The starting design is an antibody Fv, modelled against helices and an adjoining loop of an ANTAR domain-containing protein from Arthrobacter. Every structure and binding effect described here is computed, not measured.

Target: MRGSIMETYPFVDAGMWELKYQELLLRFEQERAKVGQLYEALASRDVIGQAKGVLMERHRLDADSAFQLLMLASSRTNLKLHEVARKLVTTGVLVAPEP

Starting design: VH: DVQLQESGPSLVKPSQTLSLTCSVTGDSITDYHWSWIRKFPGNRLEYMGYVYVGYPPGYNPSLKSRISITRDTSKNQYYLDLNSVTTEDTATYYCANGSGIYWGQGTLVTVSA VL: DIVLTQSPATLSVTPGNSVSLSCRASQSISSYLHWYQQKSHESPRLLIKAASTRESGIPSRFSGSGSGTDFTLSINSVETEDFGMYFCQQDVSSYWTFGGGTKLEIK

In silico complex, binder last:
């Protein structure tokens, strides 16, 4: 009885194996980029959630009304919502248009 | 520099769905709200609604049963779908940012048989 | 619903003269009132935000005033490029409403 490791595997040449390897690397990099984007989205939502909590306590608002205040502040100042939220959390001030 | 541009059909038949695209360049559509507004013949402006990525959209109550505003962050675009249109939906449709500083050039959509 | 009523519907003016356009809200909107200009075949252009703050790049002949329910857009020394439609808009909430507009005619 003669067997080798090569006889227990499908016949795959080096070019086929390289194609499979490159395909896996591409999928891995795509998943890494997606994970990075998800972490950035989570961080932005976290600070917005903190800002909502501040407004809910300060003004006795529900979460939807607190979000509306943040969104209005964002639109009136032409600032991104996470920037408005961060400023509120760090300074206690909800931004308003400059006079 | 932020720019918005509307695209879609200029003619839609009654009872069909009006579908428009707003393409945004110069800034990301995330973490901000983006609006649709229309102008009727006779110069009346109507706010239709907004989309905010990751949160429920907001709609004008008069349109709530017929309107859908969605988005695709990978294309940096947001969309208007208005169902069951009539000739009264004939208007110039604008997309605009939430502050009203940046507007698209507008697209006339005519609803006729 | 917050209704914005603009008057007059049409205003004819000789270039060089000054005009005032009125916008009245059906309920108090504080200072959350904005003014737009729209010329033929153009998109609306934000002139004045928060009742009185001129948007960047807007000539100083444009000014806004008022709070609560009564608002005014003033144009000192009207120029020929100023003719067109003027709209007021409120954003007390995320759902804007617009006034019916005032048409400014040069003559």
């Amino acid at each position: 009885m003669r067997g080798s490791i090569m006889e227990t595997y499908p016949f795959v040449d080096a070019g086929m194996w390289e194609l499979k390897y490159q395909e896996l690397l591409l999928r891995f990099e795509q998943e890494r980029a997606k994970v990075g984007q998800l972490y950035e989205a989570l961080a932005s939502r976290d600070v917005i959630g903190q800002a909502k909590g501040v407004l809910m306590e300060r003004h006795r608002l529900d979460a939807d009304s607190a979000f509306q205040l943040l969104m209005l502040a964002s639109s009136r100042t032409n600032l991104k919502l996470h920037e408005v939220a961060r400023k509120l959390v760090t300074t206690g001030v909800l931004v308003a248009p400059e006079p | 520099d932020v720019q918005l541009q509307e695209s879609g059909p200029s003619l839609v038949k009654p009872s069909q769905t009006l579908s428009l695209t707003c393409s945004v360049t110069g800034d990301s559509i995330t973490d901000y709200h983006w609006s649709w507004i229309r102008k009727f013949p006779g110069n009346r402006l109507e706010y239709m609604g907004y989309v905010y990525v990751g949160y429920p959209p907001g709609y004008n109550p008069s349109l709530k049963s017929r309107i859908s505003i969605t988005r695709d962050t990978s294309k940096n675009q947001y969309y208007l779908d208005l169902n069951s249109v009539t000739t009264e939906d004939t208007a110039t449709y604008y997309c605009a940012n939430g502050s009203g500083i940046y507007w698209g050039q507008g697209t006339l959509v005519t609803v006729s048989a | 619903d917050i209704v914005l009523t603009q008057s007059p519907a049409t205003l004819s003016v000789t270039p060089g003269n000054s005009v005032s356009l009125s916008c009245r809200a059906s309920q108090s909107i504080s200072s959350y009132l904005h003014w737009y200009q729209q010329k033929s075949h153009e998109s609306p252009r934000l002139l004045i935000k928060a009742a009185s703050t001129r948007e960047s790049g807007i000539p100083s002949r444009f000014s806004g005033s008022g709070s609560g329910t009564d608002f005014t857009l003033s144009i000192n020394s009207v120029e020929t490029e100023d003719f067109g439609m003027y709209f007021c808009q409120q954003d007390v909430s995320s759902y804007w409403t617009f006034g019916g507009g005032t048409k400014l005619e040069i003559k």

Numbering is sequential along each chain. H: and L: mark the binder's heavy and light chains, and unprefixed residues belong to the target. CDR-H1 lies along the stretch from Ser74 to His82, CDR-H2 covers Phe67 and Met71, and CDR-H3 meets Ser75 and Asn78. From the light chain, L:Tyr32 and L:Asp91 engage Arg76. Each design is compared with the template, the best sequence so far.

The first design makes the replacement H:Y32F in CDR-H1 and is probably a stronger binder than the starting template. H:Tyr32 lies against Ser74, Leu79 and Lys80 and hydrogen-bonds to Asn78. Phenylalanine gives up that bond and the Lys80 contact, but rests against Ser74, Ser75, Asn78 and Leu79. Removing the hydroxyl may let the ring settle more closely where the helix ends. This design becomes the template.

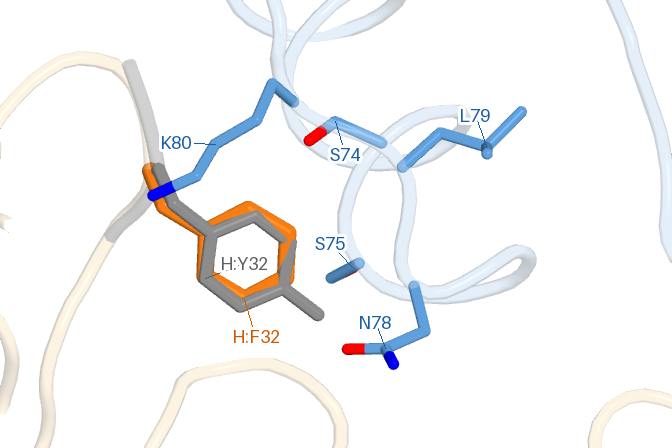
H:Y32F beside Ser74, Ser75, Asn78, Leu79 and Lys80, with the old side chain gray, the new one orange and target residues blue. These views use one predicted model apiece and draw its polar contacts as dashes; only those that persist from model to model count as bonds in the text.

Combining H:Y50K in CDR-H2 with L:A50Y in CDR-L2 gives a design predicted to engage the target far less strongly. In the template, H:Tyr50 hydrogen-bonds to Gln68 and touches Met71, while L:Ala50 touches Pro97. The variant cannot be placed reliably, so its contacts are unknown. Either the new charge near Met71 or the added bulk near Pro97 could be responsible. Neither replacement is kept.

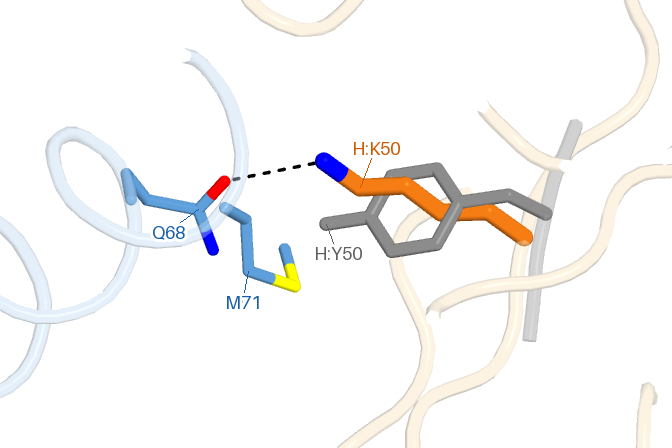
H:Y50K shown with Gln68 and Met71.

The replacement L:S94V, in CDR-L3, boosts predicted affinity. Serine hydrogen-bonds to Gln68, whereas valine lies against Met71 and Leu72. Covering these nonpolar side chains plausibly repays more than a bond that water can also supply. Other contacts shift too: H:Gly54 gains a backbone hydrogen bond to Arg45, L:Lys49 gains a bond to the Arg76 backbone, and H:Tyr50 loses its bond to Gln68. The valine joins the template.

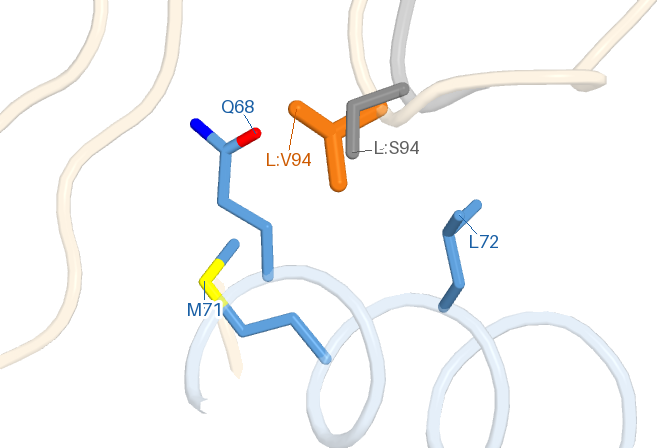
L:S94V with Gln68, Met71 and Leu72.

With the neighboring replacement L:S93T, computed affinity is essentially neither gained nor lost. Serine and threonine both merely graze Leu72, so the extra methyl group seems to have little to cover. H:Tyr50 regains its bond to Gln68, while the new bonds from H:Gly54 and L:Lys49 disappear. The template is unchanged.

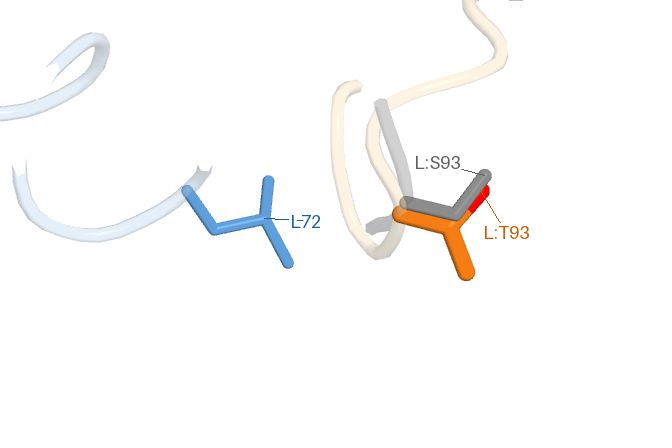
L:S93T next to Leu72.

If L:S31D is introduced in CDR-L1, the forecast is little change in binding. Neither serine nor aspartate makes lasting contact with the target, and the added charge presumably remains in solvent. The template keeps its serine.

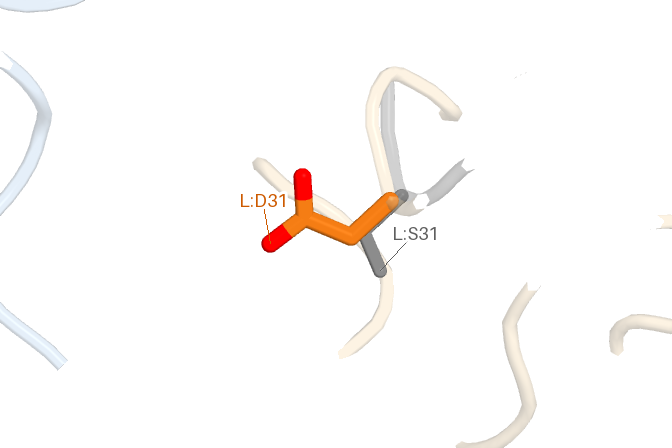
L:S31D, with no target residue near enough to draw.

Introducing L:S31D together with L:D91F, in CDR-L3, lowers predicted affinity. L:Asp31 again stays clear of the target. L:Asp91 holds Arg76 through a salt bridge and a backbone hydrogen bond, but phenylalanine only leans against it, and the bond from L:Lys49 to that arginine also goes. Because L:S31D alone is neutral, the loss points to L:D91F, probably because the arginine loses its countercharge. Both replacements are dropped.

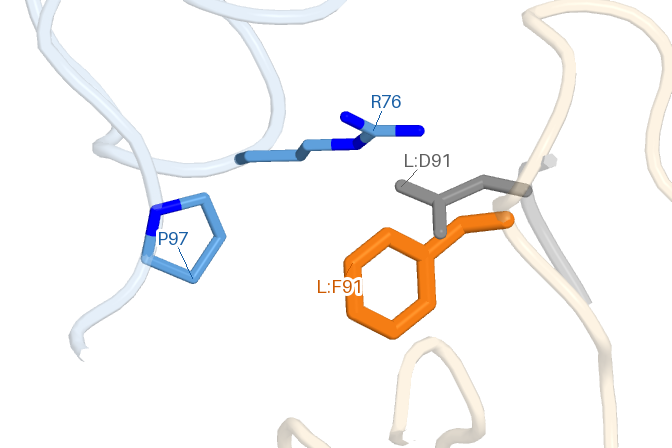
L:D91F with Arg76 and Pro97.

A design carrying H:S99T, in CDR-H3, is probably about as good a binder as the template. Serine touches Ser75 and hydrogen-bonds to Asn78, while threonine contacts Asn78 without the bond. Meanwhile, the salt bridge to Lys80 passes from H:Asp27 to H:Asp31, and H:Phe32 and H:Tyr55 gain contacts with Lys80 and Ile48, respectively. These adjustments may offset the missing bond. Serine stays.

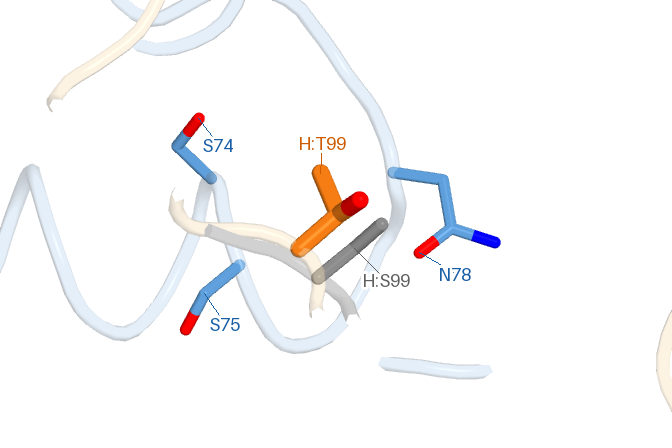
H:S99T among Ser74, Ser75 and Asn78.

The H:D31T design, altered in CDR-H1, is expected to engage the target about as strongly as the template does. Aspartate touches Lys80 and His82, forms a backbone-to-backbone hydrogen bond with Leu81, and bonds to both the backbone and side chain of His82. Threonine retains only the Lys80 contact. That so much can go without a penalty suggests that these polar bonds contribute little net stability. The replacement is not adopted.

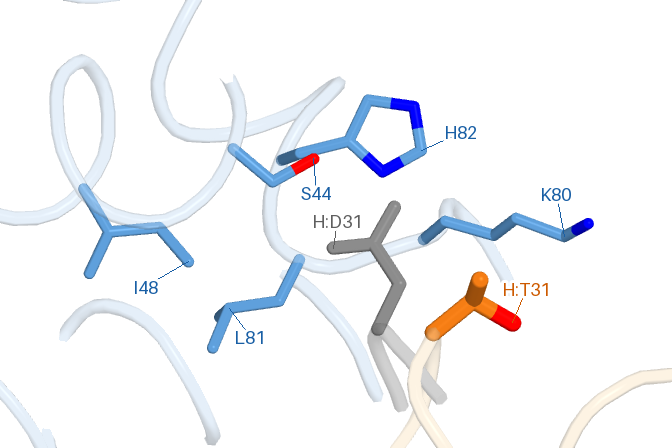
H:D31T with Ser44, Ile48, Lys80, Leu81 and His82.

Pairing H:Y52L, in CDR-H2, with L:S93T boosts affinity in the model. H:Tyr52 contacts Phe67 and Leu81, and leucine keeps both while also reaching Met71. L:Thr93 only brushes Gln68 and Leu72, and L:Lys49 loses its bond to Arg76. Since L:S93T alone makes no clear difference to this same template, leucine is the likely source of the gain. Its branched, nonpolar side chain may fit this hydrophobic patch better than a flat ring does. Both replacements enter the template.

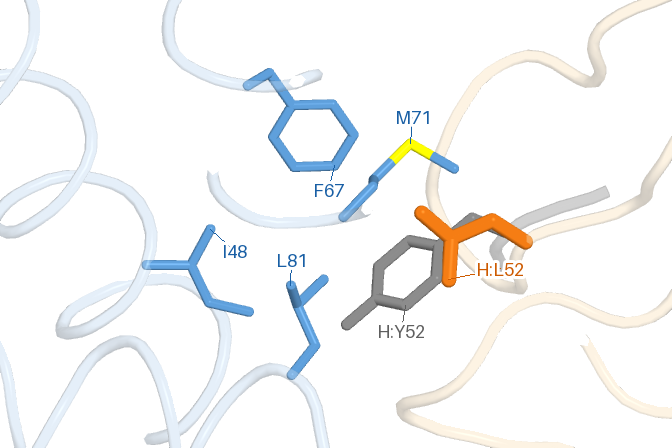
H:Y52L with Ile48, Phe67, Met71 and Leu81.

When H:S99T is made on this updated template, predicted affinity is lost. Threonine keeps serine's contacts with Ser75 and Asn78 but again fails to hydrogen-bond to Asn78. This time H:Ile101 also loses touch with Asn78, although H:Phe32 gains Lys80. The branched side chain may disturb the fit around the asparagine, at a cost that depends on the surrounding sequence. Serine is retained.

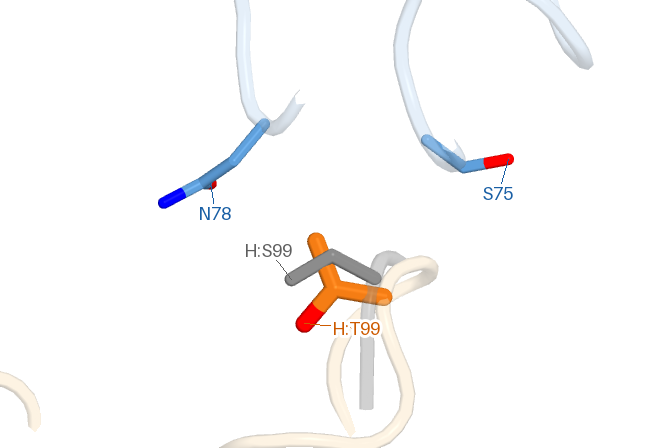
H:S99T beside Ser75 and Asn78.

If H:Y50R is introduced in CDR-H2, binding is expected to be impaired. Arginine touches Met71, as tyrosine does, but a flexible, charged side chain is probably a poorer cover for methionine than an aromatic ring. Among other shifts, L:Val92 loses its backbone hydrogen bond to Arg76. The template keeps tyrosine.

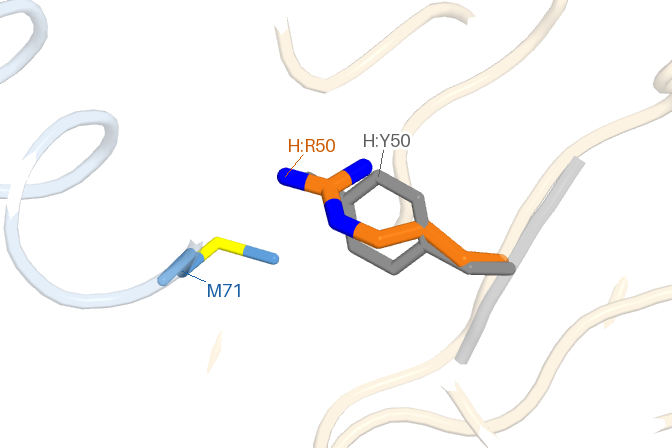
H:Y50R next to Met71.

Introducing H:F32W into CDR-H1 sharply lowers computed affinity. Tryptophan keeps phenylalanine's contacts with Asn78 and Leu79 and adds Lys80, but leaves Ser74 and Ser75. Next door, H:Asp31 loses its side-on contact with Leu81 and its bond to the His82 backbone. The double ring appears too large to sit against the end of the helix, and the design is set aside.

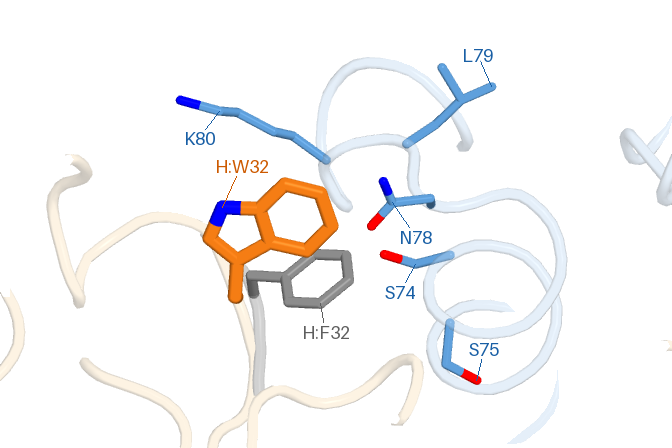
H:F32W with Ser74, Ser75, Asn78, Leu79 and Lys80.

The H:F32H design is probably a weaker binder than the template. Histidine touches only Leu79 and Lys80, giving up Ser74, Ser75 and Asn78, and the salt bridge from H:Asp27 to Lys80 also disappears. A smaller ring is therefore not enough. Taken with tyrosine and tryptophan, this result suggests that the site prefers a ring both compact and nonpolar. Phenylalanine remains.

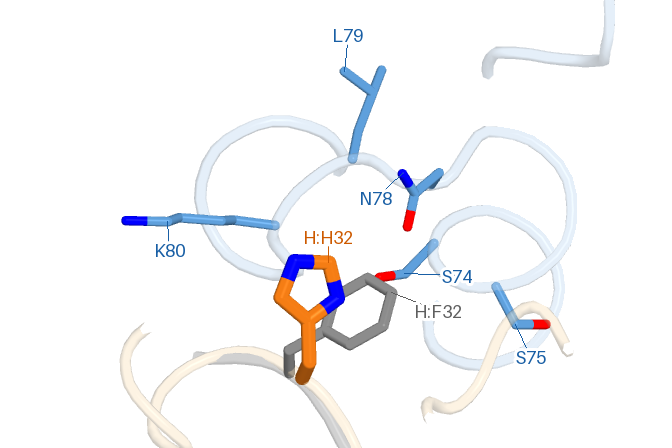
H:F32H with Ser74, Ser75, Asn78, Leu79 and Lys80.

With H:Y102D in CDR-H3, the binder is predicted to engage the target about as strongly as the template does. Tyrosine only skims Asn78, and aspartate makes no persistent contact. A drastic change in chemistry seems to matter little this far toward the rim. The template stands.

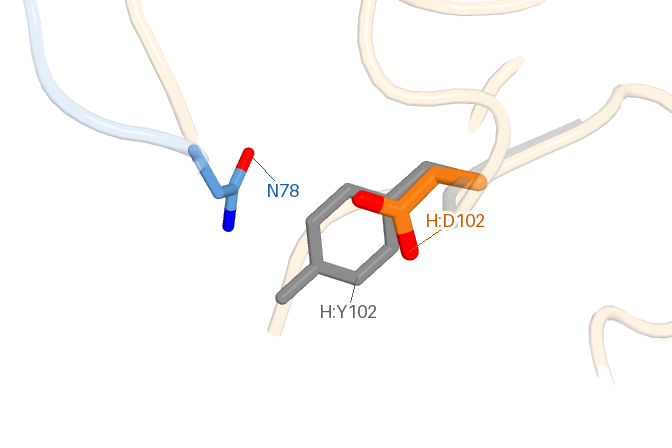
H:Y102D near Asn78.

Together, H:S28D in CDR-H1 and H:Y50V in CDR-H2 severely compromise predicted affinity. The backbone hydrogen bond from H:Ser28 to Lys80 vanishes, and aspartate finds no stable partner. Valine still touches Met71, though it offers less surface than tyrosine. H:Asp31 gains a salt bridge to Lys80 but loses its hold on Leu81 and the His82 backbone. Neither replacement is tested alone, so the blame cannot be divided, and neither is kept.

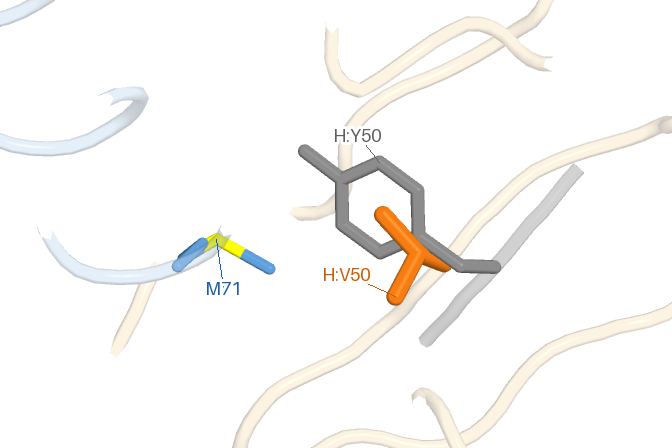
H:Y50V beside Met71.

The best design overall carries H:Y32F, H:Y52L, L:S93T and L:S94V. It is predicted to bind far better than the starting design, and its interface is modelled with confidence.

Best design: VH: DVQLQESGPSLVKPSQTLSLTCSVTGDSITDFHWSWIRKFPGNRLEYMGYVLVGYPPGYNPSLKSRISITRDTSKNQYYLDLNSVTTEDTATYYCANGSGIYWGQGTLVTVSA VL: DIVLTQSPATLSVTPGNSVSLSCRASQSISSYLHWYQQKSHESPRLLIKAASTRESGIPSRFSGSGSGTDFTLSINSVETEDFGMYFCQQDVTVYWTFGGGTKLEIK

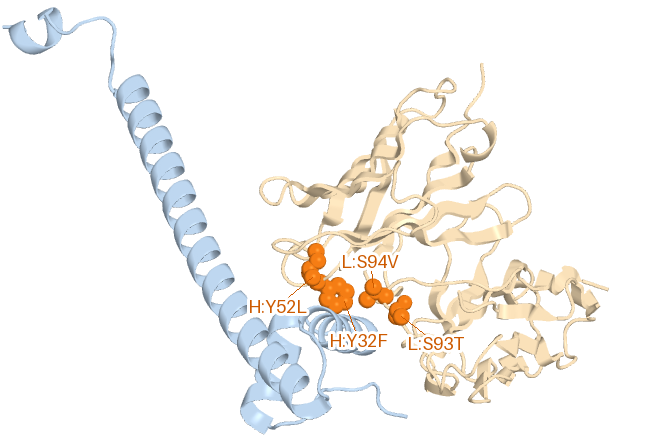
The whole complex, with the target pale blue, the binder pale orange and side chains that differ from the start as orange spheres.

For this target, the predictions favor nonpolar side chains of well-matched size: phenylalanine at H:32 against Ser74, Ser75, Asn78 and Leu79, leucine at H:52 against Phe67, Met71 and Leu81, and valine at L:94 against Met71 and Leu72. They also favor keeping tyrosine at H:50 over Met71, aspartate at L:91 to pair with Arg76, and serine at H:99 to hydrogen-bond with Asn78. Positions H:31, H:102, L:31 and L:93 tolerate the replacements tried, with no clear gain. The models argue against a bulkier or more polar ring at H:32, arginine at H:50, and trading the charge at L:91 for an aromatic ring.